Scientist: The target is a CBS domain-containing protein from Aeropyrum: MYSAYKSIDAAVKPLTAAPQTPVREVVKMMYTQGKSAAVVVDQDNRPIGIFTERDVVRVVATGGDLDAPVEEYMTRNPVAVRDNESLTKALALMIEHRVRHLPVVDQEGKLVGIITASSITEVLKRYKEEVGELE

The starting nanobody, numbered sequentially, is: QVQLVESGGGLVQAGGTLKLSCAASGSPKKISYMAWYRQAPGKQRELVASISRSPDTYYADSVKGRFTISKDNAENTLYLRMNSLKPEDTAVYYCKAGEYPKRDGIDYWGQGTQVTVSS

The two are predicted to dock like this:
């Protein structure tokens, strides 16, 4: 049953960026890697921000500076979930905080993954296949 | 108002070194970052290197390891040390200051200084 799943089971590889990386470079990486968000990390790989496709729209719509460091436009201190916490907890956090991207961190607070709508879908497909095979 | 004046450009042989300077003057404002750009004939202006208030540095891949950006806060001067210069580094180099906060901030540009690298 999927209620036994941990947050790490729904996590995929995150795109990361250093805070001084120009917005233009972050957007290029998002495009070339097919990622809808970048997690901005410090030198210890701890999340300090998140920058999403919605943020790209905002920067363009407001005439923002694409050469400015991404830290000027990122959402700071994003809500995150621990890798060993339940997937149910992760989904609740996403609903409560109205986020579509949820960083997953280890016990030291270091980034180990990201939960997205598509990654959740993949977990649900695995669950259906497992249940279907037991029948 | 911030005024930016570049200097230190010139003609140099491939493999050589130049140091560009950008003196900032005018009313003090919060600057979010300063940067060097370059524009070769027929090409778009491109970001070469930048330095944030932290300061943290960013370098374009084409110059990483060869160029060093730095800032002297006491003299309010931005530098670009360019080592191992190549003919493809030939361009007009511009200094930029990005004002903080960005909502209604103005970017400031210098007049440019020519760098020519002969083979």
């Amino acid at each position: 049953m999927y209620s036994a799943y941990k947050s790490i089971d729904a996590a995929v590889k995150p795109l990361t960026a250093a805070p001084q990386t120009p917005v233009r470079e972050v957007v290029k990486m998002m495009y070339t890697q097919g990622k809808s968000a970048a997690v901005v990390v410090d030198q210890d790989n701890r999340p300090i921000g998140i920058f999403t496709e919605r943020d790209v729209v905002r920067v363009v719509a407001t005439g923002g500076d694409l050469d400015a460091p991404v830290e000027e436009y990122m959402t700071r201190n994003p809500v995150a979930v621990r890798d060993n916490e339940s997937l149910t907890k992760a989904l609740a956090l996403m609903i409560e905080h109205r986020v579509r991207h949820l960083p997953v961190v280890d016990q030291e607070g270091k980034l180990v993954g990201i939960i997205t709508a598509s990654s959740i879908t993949e977990v649900l497909k695995r669950y259906k296949e497992e249940v279907g095979e037991l029948e | 108002q911030v005024q930016l004046v570049e200097s230190g450009g010139g003609l140099v042989q491939a493999g050589g070194t130049l140091k560009l300077s950008c003196a900032a003057s005018g009313s003090p404002k919060k600057i979010s970052y300063m940067a060097w750009y370059r524009q070769a004939p027929g090409k778009q202006r491109e970001l070469v290197a930048s330095i944030s208030r932290s300061p943290d540095t960013y370098y374009a891949d084409s110059v990483k390891g060869r160029f060093t950006i730095s800032k002297d806060n006491a003299e309010n001067t931005l530098y670009l040390r360019m080592n191992s210069l190549k003919p493809e580094d030939t361009a007009v180099y511009y200094c930029k200051a990005g004002e903080y906060p960005k909502r209604d901030g103005i970017d400031y540009w210098g007049q440019g200084t020519q760098v020519t690298v002969s083979s």

Colleague: Every structure and outcome here is predicted, and none is measured.

Scientist: What happens with arginine in place of the binder's Tyr33, glycine in place of Ser52 and tyrosine in place of Thr57?

Colleague: Tyr33 hydrogen-bonds to target Asp65 and rests against Ala68 and Pro69. Ser52 grazes target Glu71, and Thr57's backbone bonds to target Gln20. The design greatly underperforms the starting reference in silico. No reliable pose emerges, so the contacts cannot single out a cause.

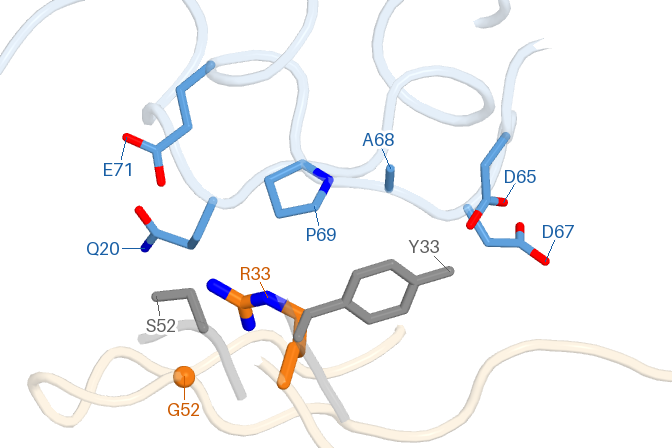
Arginine and glycine in place of Tyr33 and Ser52, with old side chains gray, new ones orange and target residues, including Asp65 and Glu71, blue. Each close-up shows one of several predicted models, with close polar atoms joined by dashes; the description keeps to bonds found in a majority of the models.

Scientist: And threonine in place of Tyr58, in CDR2?

Colleague: Tyr58 lies against target Pro22 and Glu25. Predicted binding is much weaker, with no dependable pose. Threonine is probably too small to cover that surface.

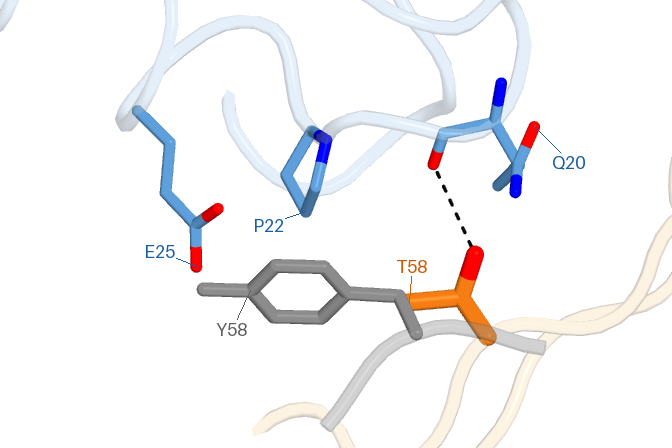
Threonine in place of Tyr58, with target Gln20, Pro22 and Glu25.

Scientist: What about asparagine in place of Asp56?

Colleague: Asp56 sits against target Gln20. This design outperforms the reference by a wide margin in silico and replaces it. Asn56 keeps that contact and hydrogen-bonds to target Glu71, while binder Tyr58 gains a bond to target Glu25. Trading a negative charge for a hydrogen-bond donor likely suits this acidic patch.

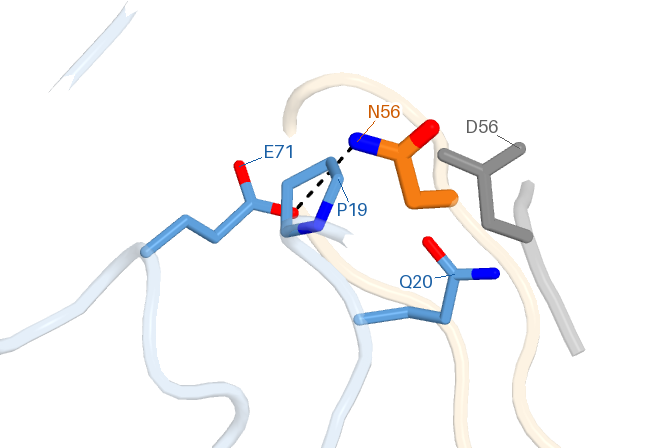
Asparagine in place of Asp56, with target Pro19, Gln20 and Glu71.

Scientist: How about phenylalanine in place of Tyr33, arginine in place of Tyr100 and glycine in place of Lys102?

Colleague: Tyr33 bonds to target Asp65, Tyr100 has no consistent partner, and Lys102 now leans on target Glu72 and Tyr73. The design is predicted to bind far more weakly. Phe33 still meets target Ala68 and Pro69 but lacks the hydroxyl for the bond, Arg100 only skims the target, and Gly102 loses contact. Either loss could contribute.

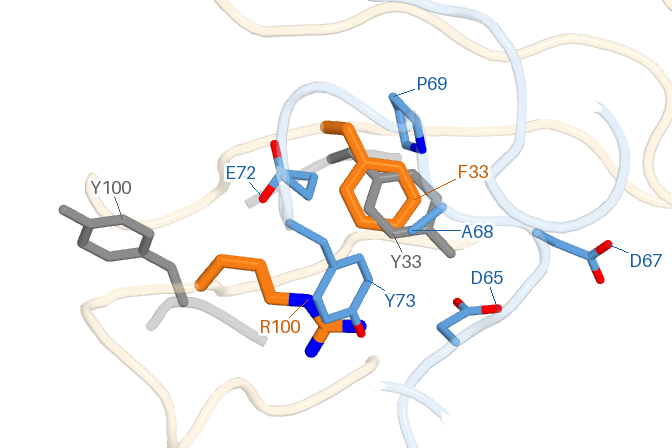
Phenylalanine and arginine in place of Tyr33 and Tyr100, with target Asp65, Pro69 and Glu72.

Scientist: And glycine in place of Lys102 alone?

Colleague: That removes the side chain lying on target Glu72 and Tyr73. The design underperforms in silico, though less severely. Gly102 merely brushes target Gly63, Gly64 and Tyr73, so lost packing is the likely cost.

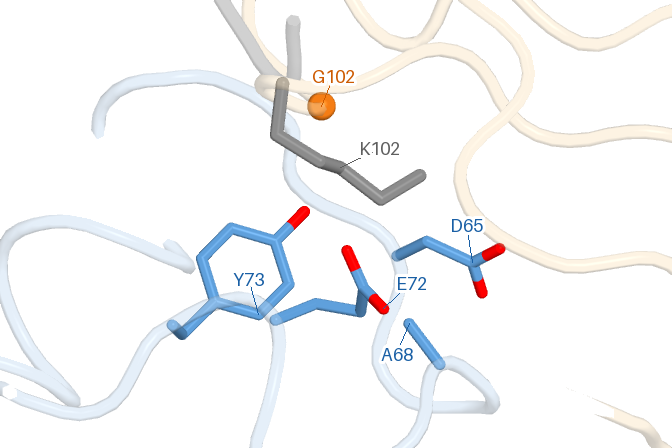
Glycine in place of Lys102, with target Asp65, Glu72 and Tyr73.

Scientist: What does proline in place of Ser54 do?

Colleague: Ser54 hydrogen-bonds to target Glu71. Modelled binding becomes much weaker. Pro54 makes no lasting contact, and the binder also loses the bonds from Asn56 to target Glu71 and from Tyr37 to target Asp67. Proline cannot donate a hydrogen bond and may distort CDR2.

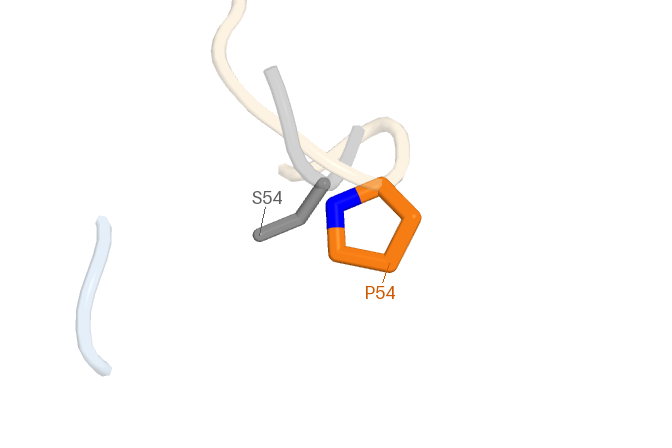
Proline in place of Ser54, with the old binder overlaid on the new pose.

Scientist: And phenylalanine in place of Asn56?

Colleague: Asn56 touches target Gln20 and bonds to Glu71. This design is predicted to bind more weakly. The ring settles against target Pro19 and Gln20, which apparently does not repay the lost hydrogen bond.

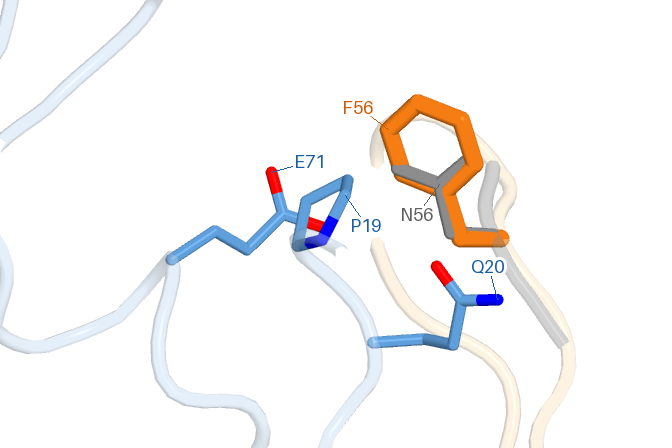
Phenylalanine in place of Asn56, with target Pro19, Gln20 and Glu71.

Scientist: In CDR3, what about arginine in place of Tyr100, glycine in place of Lys102 and arginine in place of Gly105?

Colleague: Tyr100 lacks a regular partner, Lys102 rests on target Glu72 and Tyr73, and Gly105 grazes target Gly63. The combination outperforms in silico and becomes the reference. Arg105 forms a salt bridge with target Asp65. Arg100 and Gly102 hold no stable contact, but binder Pro101 now covers target Glu72 and Tyr73. The bridge and repacking plausibly outweigh losing the lysine, though no edit can take sole credit.

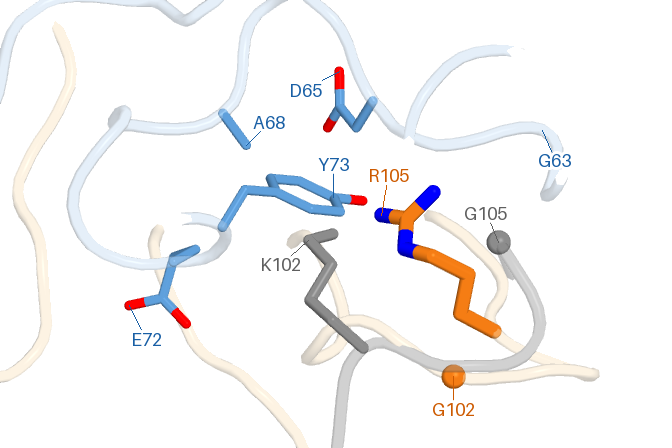
Glycine and arginine in place of Lys102 and Gly105, with target Asp65, Glu72 and Tyr73.

Scientist: What follows from tyrosine in place of Ser52?

Colleague: Ser52 hydrogen-bonds to target Glu71 in this reference. Far weaker binding is predicted. Tyr52 bonds to target Asp65 and lies across Asp67, Ala68 and Pro69, but the binder moves, and its Tyr33 loses the Asp65 bond and Ala68 contact. The new ring seems to compete for Tyr33's site.

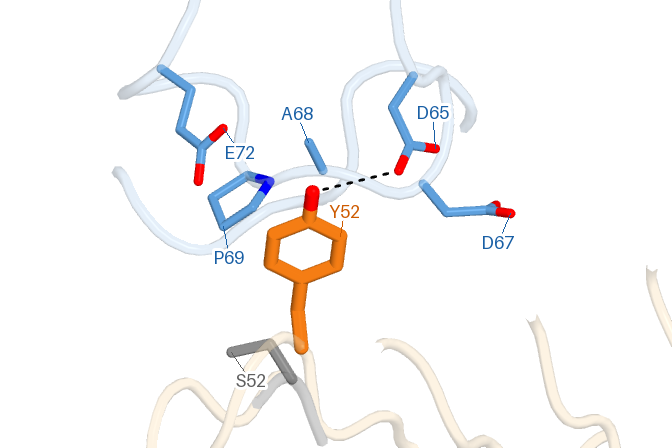
Tyrosine in place of Ser52, with target Asp65, Asp67, Ala68 and Pro69.

Scientist: And arginine in place of Ser54, with glutamine in place of Asn56?

Colleague: Both old residues bond to target Glu71, and Asn56 also touches target Gln20. This design is predicted to bind more tightly and is the new reference. Arg54 forms a salt bridge with Glu71, while Gln56 keeps only the Gln20 contact. Binder Arg53 gains a bridge to target Glu72, despite nearing target Arg76. The charge pairs probably more than replace the lost hydrogen bonds, including Ser52's, but neither edit is isolated.

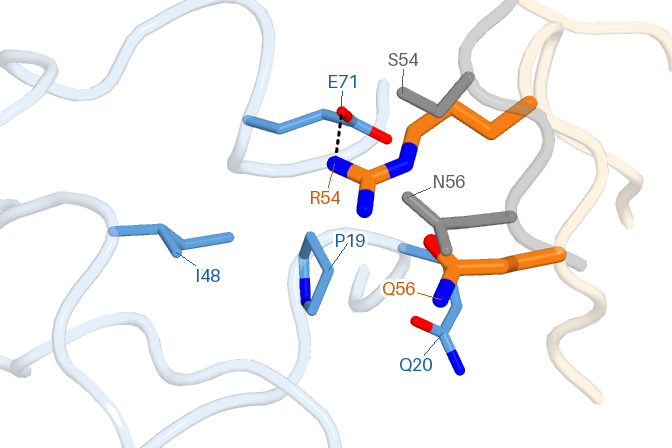
Arginine and glutamine in place of Ser54 and Asn56, with target Gln20 and Glu71.

Scientist: How does methionine in place of Tyr58 fare?

Colleague: The tyrosine still covers target Pro22 and Glu25. The design underperforms heavily in silico and cannot be placed with confidence. A flexible chain is presumably a poor substitute for a flat ring.

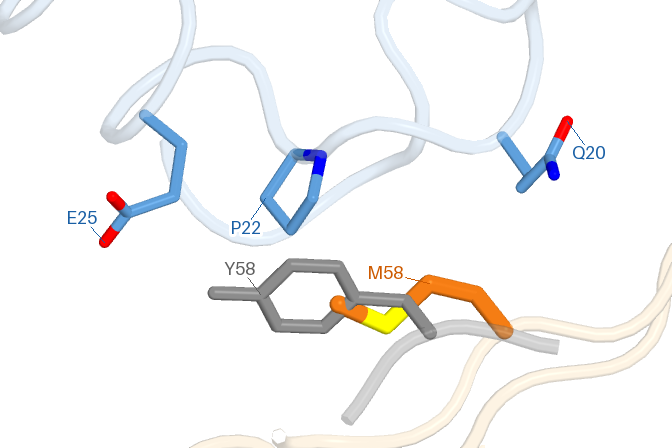
Methionine in place of Tyr58, with target Gln20, Pro22 and Glu25.

Scientist: What about lysine in place of Tyr33, leucine in place of Arg54 and glutamate in place of Asp107?

Colleague: Tyr33 spans target Asp65, Asp67, Ala68 and Pro69, Arg54 pairs with target Glu71, and Asp107 sits near the similarly charged Asp65. Expected binding is much weaker, and the pose is uncertain. Removing both a ring and a salt bridge could explain it.

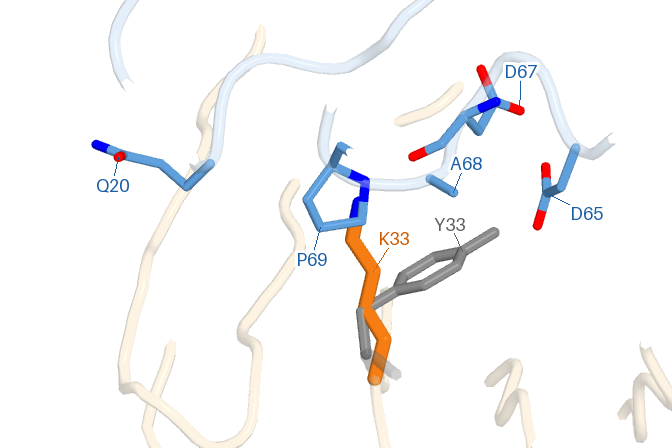
Lysine in place of Tyr33, overlaid on the earlier pose, with target Asp65, Ala68 and Pro69.

Scientist: And leucine in place of Tyr58?

Colleague: This replaces the ring on target Pro22 and Glu25. The design is predicted to bind far more weakly, without a trustworthy pose. Hydrophobicity alone appears insufficient here.

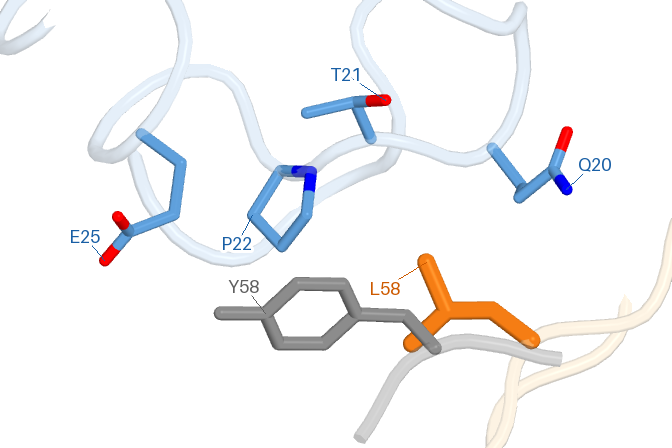
Leucine in place of Tyr58, with target Thr21, Pro22 and Glu25.

Scientist: What of arginine in place of Tyr58, with glutamate in place of Asp107?

Colleague: Tyr58 contacts target Pro22 and Glu25, and Asp107 neighbours target Asp65. In silico, the pair underperforms sharply, leaving no clear pose. Losing the ring is the likelier cause, given the other edits at 58, although Glu107 may contribute.

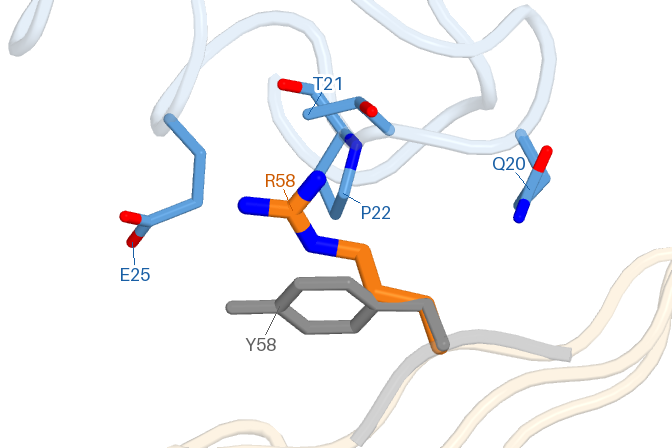
Arginine in place of Tyr58, overlaid on the earlier pose, with target Pro22 and Glu25.

Scientist: How about leucine in place of Arg54, tyrosine in place of Gln56 and isoleucine in place of Pro101?

Colleague: Arg54 pairs with target Glu71, Gln56 touches target Gln20, and Pro101 rests on target Glu72 and Tyr73. Predicted binding weakens greatly. The binder repositions, with Leu54 hardly reaching Glu71, Tyr56 against target Pro19 and Gln20, and Ile101 disengaged. The lost bridge and proline packing may both matter.

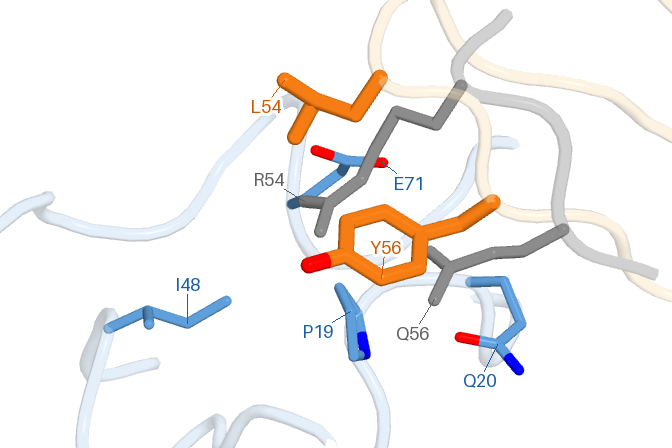
Leucine and tyrosine in place of Arg54 and Gln56, with target Pro19, Gln20 and Glu71.

Scientist: And isoleucine in place of Pro101 by itself?

Colleague: Pro101 lies on target Glu72 and Tyr73. This design also greatly underperforms in silico. Ile101 finds no lasting contact, binder Tyr33 loses packing against target Asp65 and Asp67, and binder Arg100 approaches the positive target Arg76. Proline's rigidity may hold CDR3 in a shape that fits.

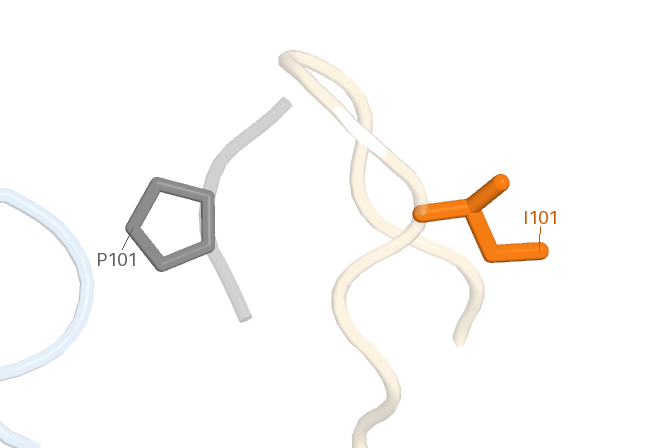
Isoleucine in place of Pro101, with the old binder overlaid on the new pose.

Scientist: Which design is best overall?

Colleague: The one carrying Arg54, Gln56, Arg100, Gly102 and Arg105, which is predicted to bind far more tightly than the start: QVQLVESGGGLVQAGGTLKLSCAASGSPKKISYMAWYRQAPGKQRELVASISRRPQTYYADSVKGRFTISKDNAENTLYLRMNSLKPEDTAVYYCKAGERPGRDRIDYWGQGTQVTVSS

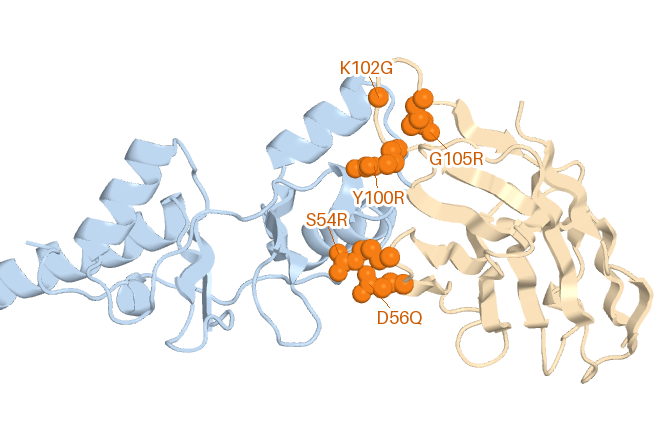
The final complex, with the target pale blue, the binder pale orange and side chains that differ from the start as orange spheres.

Scientist: So what does this target want from a binder?

Colleague: The predictions favor two tyrosine anchors: Tyr58 against target Pro22 and Glu25, and Tyr33 over target Ala68 and Pro69, bonded to Asp65. The framework helps, with Tyr37 bonding to target Asp67 and Leu47 touching target Pro22.

Around these, they favor donors and positive charges facing the target's acids. In the best design, binder Arg54 pairs with target Glu71, Arg53 and Arg100 with target Glu72, and Lys96 and Arg105 with target Asp65. They also favor a small serine at 52, a neutral amide at 56 and proline at 101.

They argue against replacing either anchor, putting tyrosine at 52 or proline at 54, having aspartate or phenylalanine at 56, and removing Lys102 unless something else covers target Glu72 and Tyr73.